An arginine sits on a surface loop of this target, a glutaredoxin domain-containing protein, beside a patch of leucine and isoleucine side chains. The binder facing it is a nanobody. Every structure and binding outcome here is a computer prediction, with no laboratory measurement behind it.

Target sequence: MKAVVWSKPACPYCDKAKNLLKNKGIEYEEKNIAEGHKIQDLLELVPNARTMPQIWLDGEHLGGYHELEKKLNS

Starting nanobody: QVQLQESGGGLVQPGGSLRLSCAASGRTDDNPIEGWFRQAPGKGREFVASIIERFDITDYTDSVKGRFTISRDNAKNTMYLQMNNLKPEDTATYYCARGKIGYKRLREEEADHWGQGTQVTVSS

The predicted pose of the binder on its target:
Amino acid sequence: MKAVVWSKPACPYCDKAKNLLKNKGIEYEEKNIAEGHKIQDLLELVPNARTMPQIWLDGEHLGGYHELEKKLNS
Amino acid sequence: QVQLQESGGGLVQPGGSLRLSCAASGRTDDNPIEGWFRQAPGKGREFVASIIERFDITDYTDSVKGRFTISRDNAKNTMYLQMNNLKPEDTATYYCARGKIGYKRLREEEADHWGQGTQVTVSS
């Protein structure tokens, strides 16, 4: 399994998502907007996004932390 | 088209507080980034603060961190800048600005709408 996590600074749910992925042994790429990633690129992928994080698992957009938690703990 | 109107400027003593407002009217974009710039006499216009309310992302220039707070009231389509512990170097004309989301901070060259400005003077 491989994930992509869009994140921002000072984001407790971003930290929770990254920790959950690490604890499950799932590799992930982080796209933190503080590190030069454009928010517009996220919005082209998910036009209705209103929160961070935004998470993909194996190419499937799950949503945020709670959706990831539900997916991984089912 | 969007029109922006600042208010709330004035004369205050050092250590005082002001709250600036920027009311937006007209058509609005789905994904705005909004912010404040300021210009002191004889100087260039500089970034103060910006907000992307959609993602709860704010950014500030270093000299105002901890003293200024940007916020938005979506029902009133109005952005605010709460300025606390004002200093003489905060004296400037303050402009609100709006653009489309790109990066975390509103850049002056990417702003597509500007207010007329409101004067803030910090003097004893």

Residues are numbered sequentially along each chain, not by an antibody scheme. The site includes the target's helical residues Ile39, Gln40, Leu42 and Leu43, and loop residues such as Lys8, Ile33, Ala34, Lys38 and Arg50. The nanobody reaches it with its three binding loops, CDR1, CDR2 and CDR3. Each mutant carries one new mutation in the binder and is compared with the running best, initially the starting design.

## Mutant 1: Tyr103→Val

The binder's Tyr103, in CDR3, rests against the target's Lys38. What verdict would you give Tyr103→Val for predicted binding?

Unfavourable; predicted binding goes down. The mutant cannot be placed on the target with confidence. A short, branched valine probably cannot replace a broad ring lying along the lysine's hydrocarbon stem.

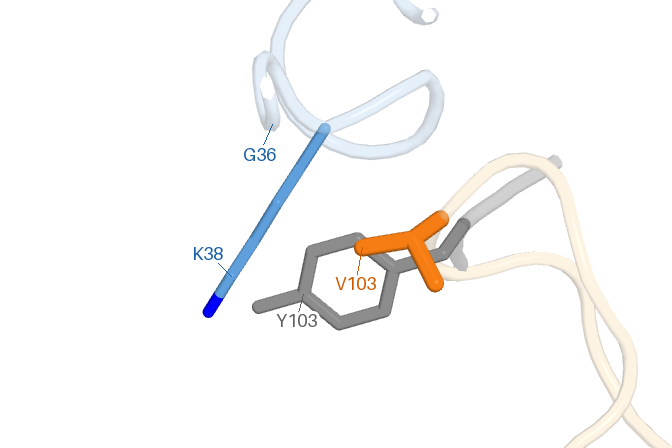
Tyr103→Val near the target's Gly36 and Lys38, with the old side chain gray, the new one orange and target residues blue. In every panel, a dashed line is a polar contact in that particular model; the text goes by what most predictions agree on, which may be fewer bonds.

## Mutant 2: Asn31→Asp

In CDR1, Asn31 touches the target's Leu43. Does Asn31→Asp improve predicted binding?

Yes. Asp31 forms a salt bridge with the target's Arg50, and the binder's Lys104 comes to rest on the target's Ala34. Aspartate has nearly the shape of asparagine, so the likely benefit is its negative charge beside the arginine. This mutant becomes the running best.

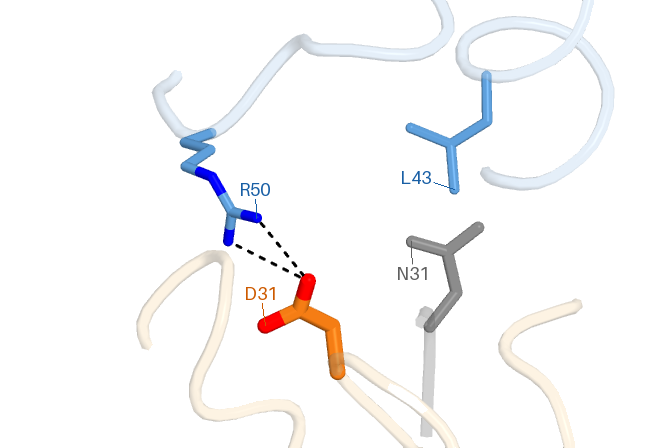
Asn31→Asp with the target's Leu43 and Arg50.

## Mutant 3: Arg54→Ile

Arg54, in CDR2, hydrogen-bonds to the target's backbone at Pro47 and Ala49. It also lies against the target's Leu43 and Arg50, close to the latter's positive charge. True or false: compared with the running best, Arg54→Ile changes predicted binding very little.

False; predicted binding deteriorates sharply, and no reliable bound arrangement emerges. Isoleucine removes the like-charge pairing, but its side chain cannot donate hydrogen bonds, which appear to matter more.

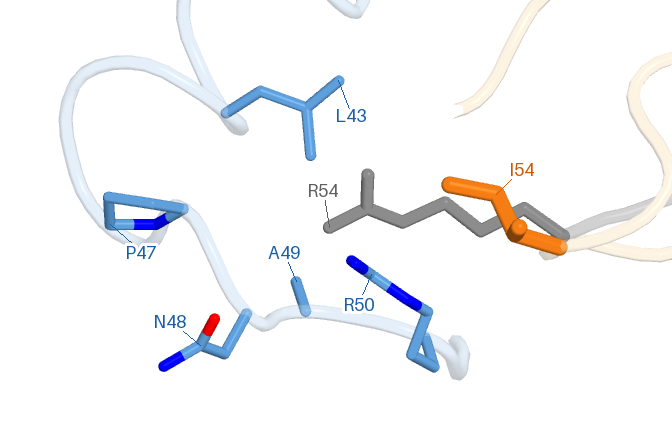
Arg54→Ile with the target's Leu43 and the stretch from Pro47 to Arg50.

## Mutant 4: Arg54→Trp

The same arginine reaches the target's backbone at Pro47 and Ala49. How would you judge Arg54→Trp, which offers a large ring instead?

Very unfavourable; modelled binding falls steeply, and the binder's position is again uncertain. Bulk is apparently not enough. Tryptophan's rigid ring has an NH group, but probably cannot reproduce arginine's reach and spread of hydrogen-bond donors.

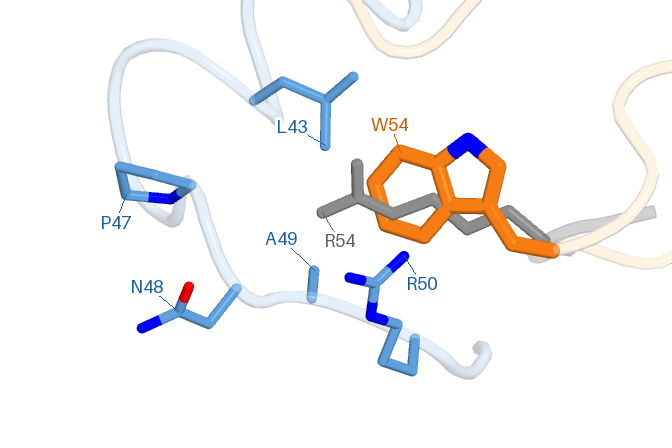
Arg54→Trp with the target's Leu43, Pro47, Ala49 and Arg50.

## Mutant 5: Gly102→Ile

In the running best, Gly102 of CDR3 makes backbone-to-backbone hydrogen bonds with the target's Ile39 and Gln40. Does Gly102→Ile improve predicted binding?

It does. Those hydrogen bonds survive, and the new side chain settles against the target's Lys38 and Gln40. It seems to cover surface that glycine leaves bare, and may also stiffen the loop. Ile102 joins Asp31 in the running best.

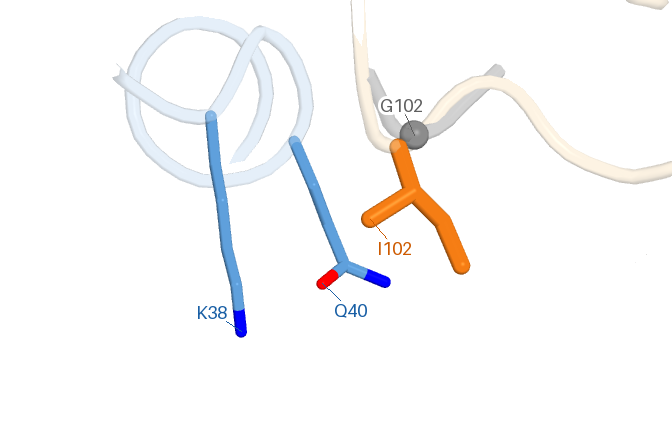
Gly102→Ile with the target's Lys38 and Gln40.

## Mutant 6: Ile57→Phe

Ile57, in CDR2, contacts the target's Lys8 and Ile33. True or false: Ile57→Phe makes little difference to predicted binding.

False; predicted binding improves. Phe57 spreads over the target's Pro9, Ile33 and Ala34, a nonpolar patch that plausibly suits a flat ring.

Other contacts shift too, and may contribute. The binder's Glu53 gains a salt bridge with Arg50, Tyr103 reaches His37, and Lys104 hydrogen-bonds to the backbone of Ala34. Meanwhile, the binder's Arg54 stops packing against Arg50, and Phe55 leaves Ile39 and Thr51. The running best now carries Asp31, Phe57 and Ile102.

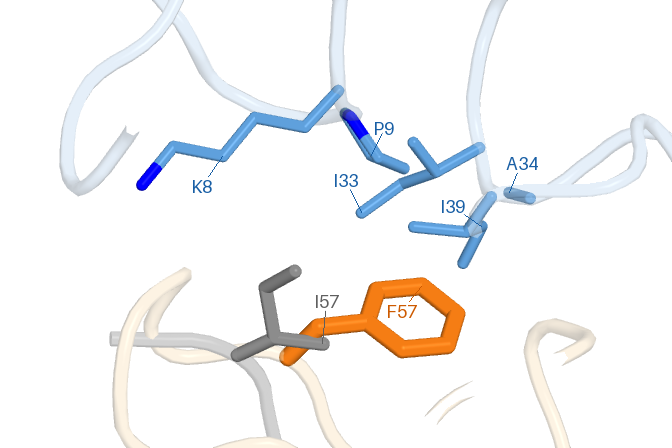
Ile57→Phe with the target's Lys8, Pro9, Ile33, Ala34 and Ile39.

## Mutant 7: Tyr103→Arg

Tyr103 now lies against the target's His37 and Lys38. What is your verdict on Tyr103→Arg?

Strongly unfavourable; predicted binding drops a long way. Arg103 only grazes the target's Lys38 and Ile39. The binder's Ile102 also loses Lys38, although Phe55 regains Ile39. Losing the ring probably loosens this part of CDR3, and a positive charge near the lysine may add to the cost.

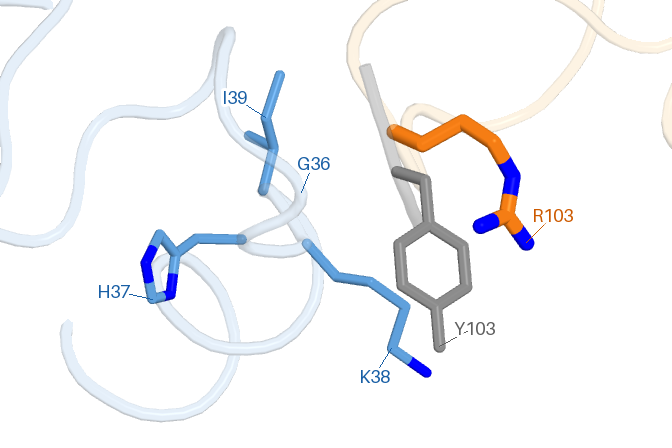
Tyr103→Arg with the target's Gly36, His37, Lys38 and Ile39.

## Mutant 8: Lys104→Thr

Lys104, in CDR3, rests on the target's Ala34 and hydrogen-bonds to its backbone. Does Lys104→Thr strengthen modelled binding?

No, it makes modelled binding much worse. Thr104 touches the target's Ile33 instead of Ala34, and the binder's Glu53 loses its salt bridge with Arg50. Threonine may be too short to do the lysine's job, or the missing positive charge may matter.

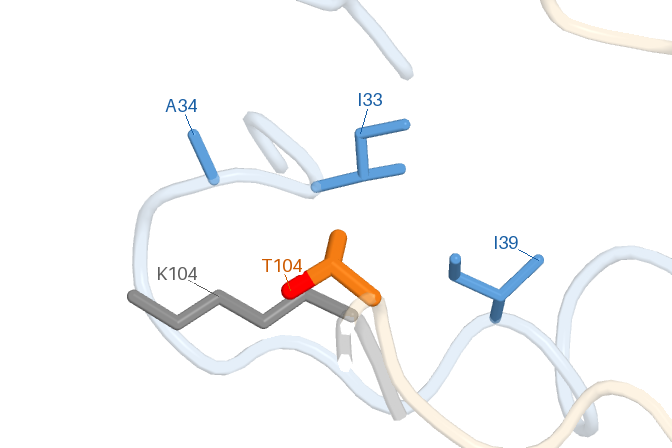
Lys104→Thr with the target's Ile33, Ala34 and Ile39.

## Mutant 9: Glu108→Leu

Glu108, further along CDR3, has no consistent contact with the target. True or false: Glu108→Leu changes predicted binding very little.

True. Leu108 makes no lasting contact either, which probably explains why swapping a charge for a hydrocarbon matters so little here. The running best keeps Glu108.

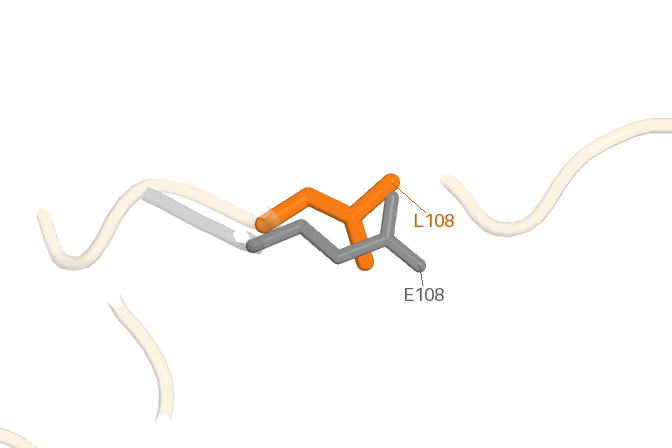
Glu108→Leu, with no target residue close enough to be drawn.

## Mutant 10: Lys104→Arg

Lys104 meets the target's Ala34 through packing and a hydrogen bond to its backbone. What verdict would you give Lys104→Arg?

Neutral; predicted binding is flat. Arg104 stays against Ala34 without the hydrogen bond, and the binder's Phe55 picks up the target's Ile33. Taken with the threonine result, this suggests that a long, positive side chain reaching Ala34 matters more than that particular bond. Lys104 stays.

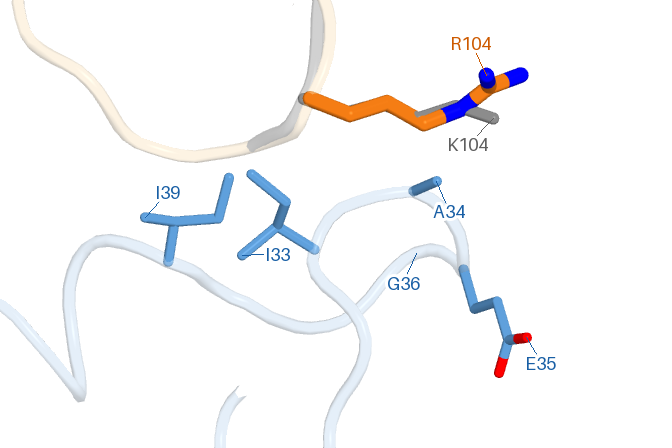
Lys104→Arg with the target's Ile33, Ala34, Glu35, Gly36 and Ile39.

## Mutant 11: Tyr103→Asp

The ring of Tyr103 covers the target's His37 and the positively charged Lys38. Does Tyr103→Asp improve predicted binding?

No, predicted binding is far worse. Asp103 touches Lys38 but forms no salt bridge, and the His37 contact goes. The binder's Ile102 loses Lys38 and Glu53 loses its salt bridge, while Arg54 and Phe55 recover earlier packing. An opposite charge seems a poor substitute for the ring's surface.

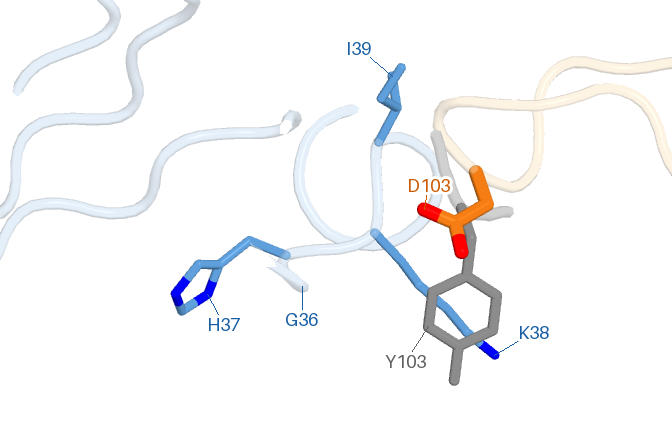
Tyr103→Asp with the target's Gly36, His37, Lys38 and Ile39.

## Mutant 12: Tyr103→Gly

Tyr103→Gly removes the side chain that meets the target's His37 and Lys38. True or false: compared with the running best, predicted binding hardly moves.

False; predicted binding deteriorates greatly. Gly103 just brushes the target's Ile39, and the binder's Ile102 again loses Lys38. Renewed packing by its Arg54 and Phe55 does not compensate. With no new charge or bulk to blame, the tyrosine itself appears to be what is missed.

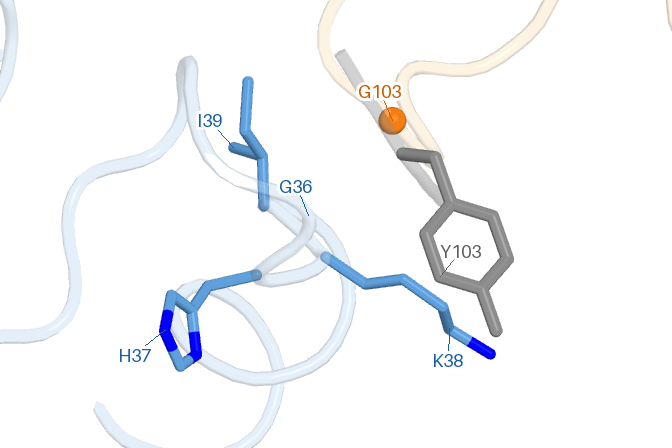
Tyr103→Gly with the target's Gly36, His37, Lys38 and Ile39.

## Mutant 13: Tyr103→Val

Tyr103 touches the target's His37 as well as Lys38 now that Asp31, Phe57 and Ile102 are in place. How would you judge Tyr103→Val in this setting?

Very unfavourable; computed binding goes down sharply. As before, the valine mutant finds no trustworthy position on the target. The gains elsewhere apparently cannot make up for the ring, and hydrophobic character alone does not replace it.

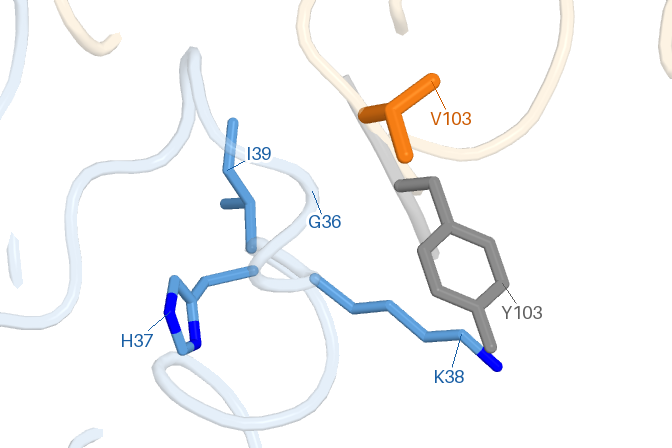
Tyr103→Val with the target's Gly36, His37, Lys38 and Ile39.

## Mutant 14: Glu53→Gln

Glu53, in CDR2, forms a salt bridge with the target's Arg50. Does Glu53→Gln improve predicted binding?

No, the prediction is roughly neutral. Gln53 has no stable contact with the target, so the bridge disappears at little apparent cost. Perhaps the binder's Asp31 already gives Arg50 the partner it needs. The running best retains Glu53.

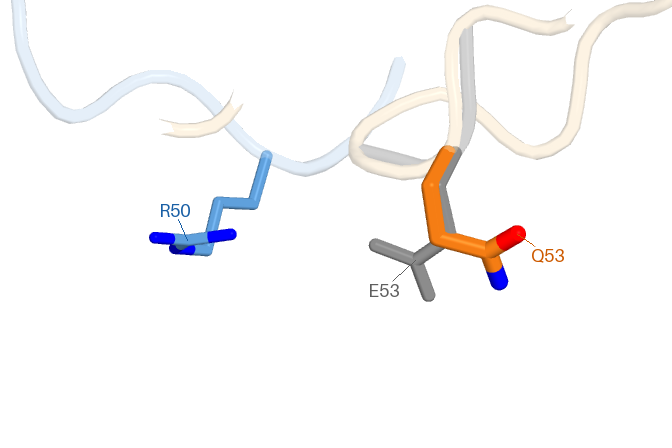
Glu53→Gln with the target's Arg50.

## Mutant 15: Asp56→Glu

Asp56, in CDR2, only skims the target's Lys8. True or false: Asp56→Glu leaves predicted binding about where it is.

True. The longer Glu56 does form a salt bridge with Lys8, and the binder's Phe55 gains the target's Ile33, while Glu53 loses its bridge to Arg50. Exposed charge pairs often add little because water competes for both partners, which may be the case here. Asp56 is kept.

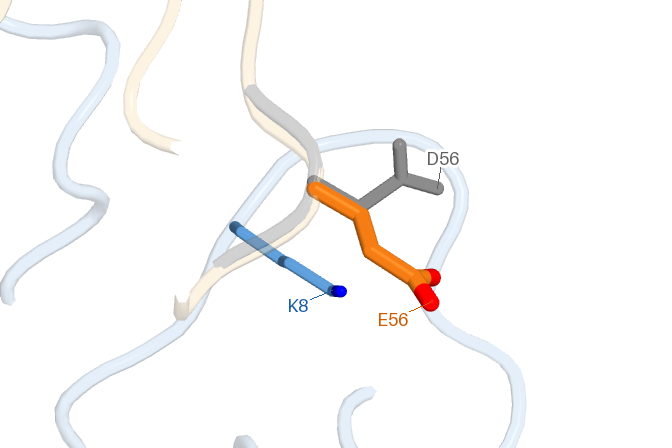
Asp56→Glu with the target's Lys8.

## Mutant 16: Arg54→Glu

Arg54 still hydrogen-bonds to the target's backbone at Pro47 and Ala49, with the like charge of Arg50 nearby. What verdict would you give the charge reversal Arg54→Glu?

Strongly unfavourable; predicted binding plunges, and the model cannot settle on a bound arrangement. Glutamate might attract Arg50, but it cannot donate hydrogen bonds to backbone carbonyls. As with isoleucine and tryptophan, the likely problem is the loss of arginine's hold on that loop.

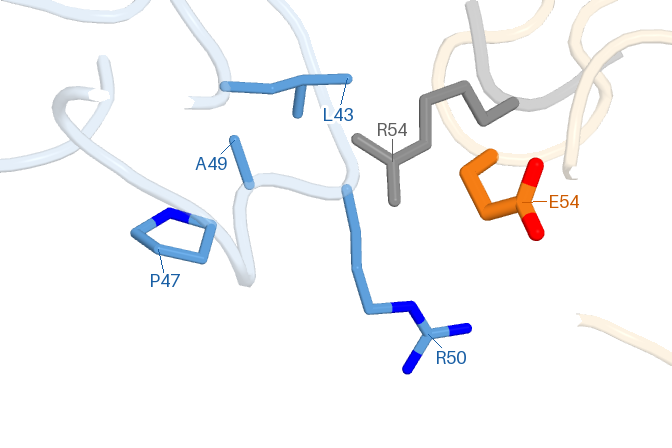
Arg54→Glu with the target's Leu43, Pro47, Ala49 and Arg50.

## Mutant 17: Tyr103→Gln

Tyr103→Gln puts an uncharged polar side chain where the ring meets the target's His37 and Lys38. Does it improve predicted binding?

No, it makes predicted binding worse. Gln103 has only a glancing contact with the target's Ile39. The binder's Ile102 loses Lys38 and Glu53 loses its salt bridge, though Arg54 and Phe55 regain some packing. Every replacement tried here lacks an aromatic ring, which is the simplest explanation for their shared decline.

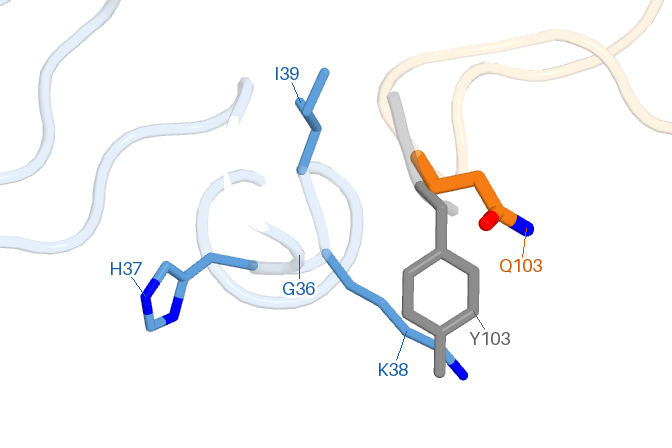
Tyr103→Gln with the target's Gly36, His37, Lys38 and Ile39.

## Mutant 18: Ile102→Val

Ile102 sits against the target's Lys38 and Gln40, and its backbone hydrogen-bonds to those of Ile39 and Gln40. True or false: Ile102→Val changes predicted binding very little.

True. Val102 preserves both the packing and the hydrogen bonds, so isoleucine's extra carbon seems dispensable. The running best keeps Ile102.

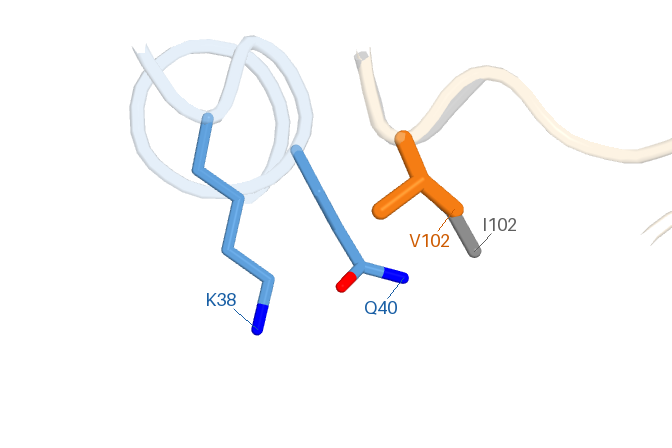
Ile102→Val with the target's Lys38 and Gln40.

## What this target wants from a binder

The best design overall carries Asn31→Asp, Ile57→Phe and Gly102→Ile. It is predicted to bind far better than the starting nanobody, and its interface is modelled with confidence.

Final nanobody: QVQLQESGGGLVQPGGSLRLSCAASGRTDDDPIEGWFRQAPGKGREFVASIIERFDFTDYTDSVKGRFTISRDNAKNTMYLQMNNLKPEDTATYYCARGKIIYKRLREEEADHWGQGTQVTVSS

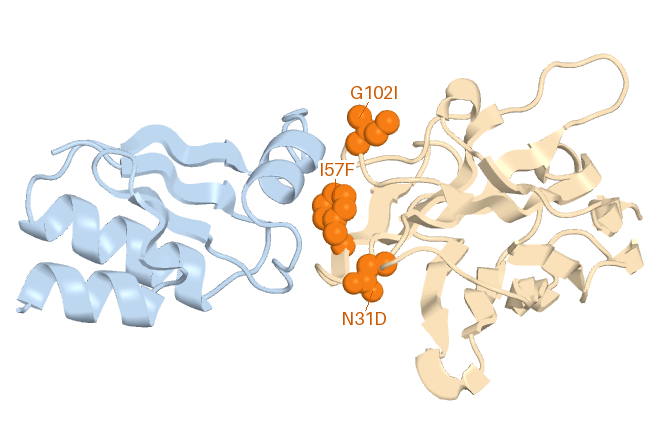
The whole final complex, with the target pale blue, the binder pale orange and the side chains that differ from the start as orange spheres.

At the target's Arg50 loop, the predictions favour an aspartate at binder position 31 to pair with the charge, and an arginine at 54 to hydrogen-bond to the backbone of Pro47 and Ala49. They also favour a phenylalanine at 57 over the target's Pro9, Ile33 and Ala34.

In CDR3, they favour a branched hydrophobic residue at 102, isoleucine or valine, against the target's Lys38 and Gln40. Position 103 does best with tyrosine across His37 and Lys38, and 104 with lysine or arginine reaching Ala34.

The binder's Phe55 lies against the target's Leu43, Ala49, Arg50 and Met52, and its Ile101 against Ile39 and Leu43. Both look central, but neither is mutated here, so their preferences are untested.

The mutations tried at 53, 56 and 108 barely move the predictions, even when a salt bridge is made or broken. The predictions argue against shortening Lys104 to threonine, giving up the ring of Tyr103, or replacing Arg54 merely because it sits beside another positive charge.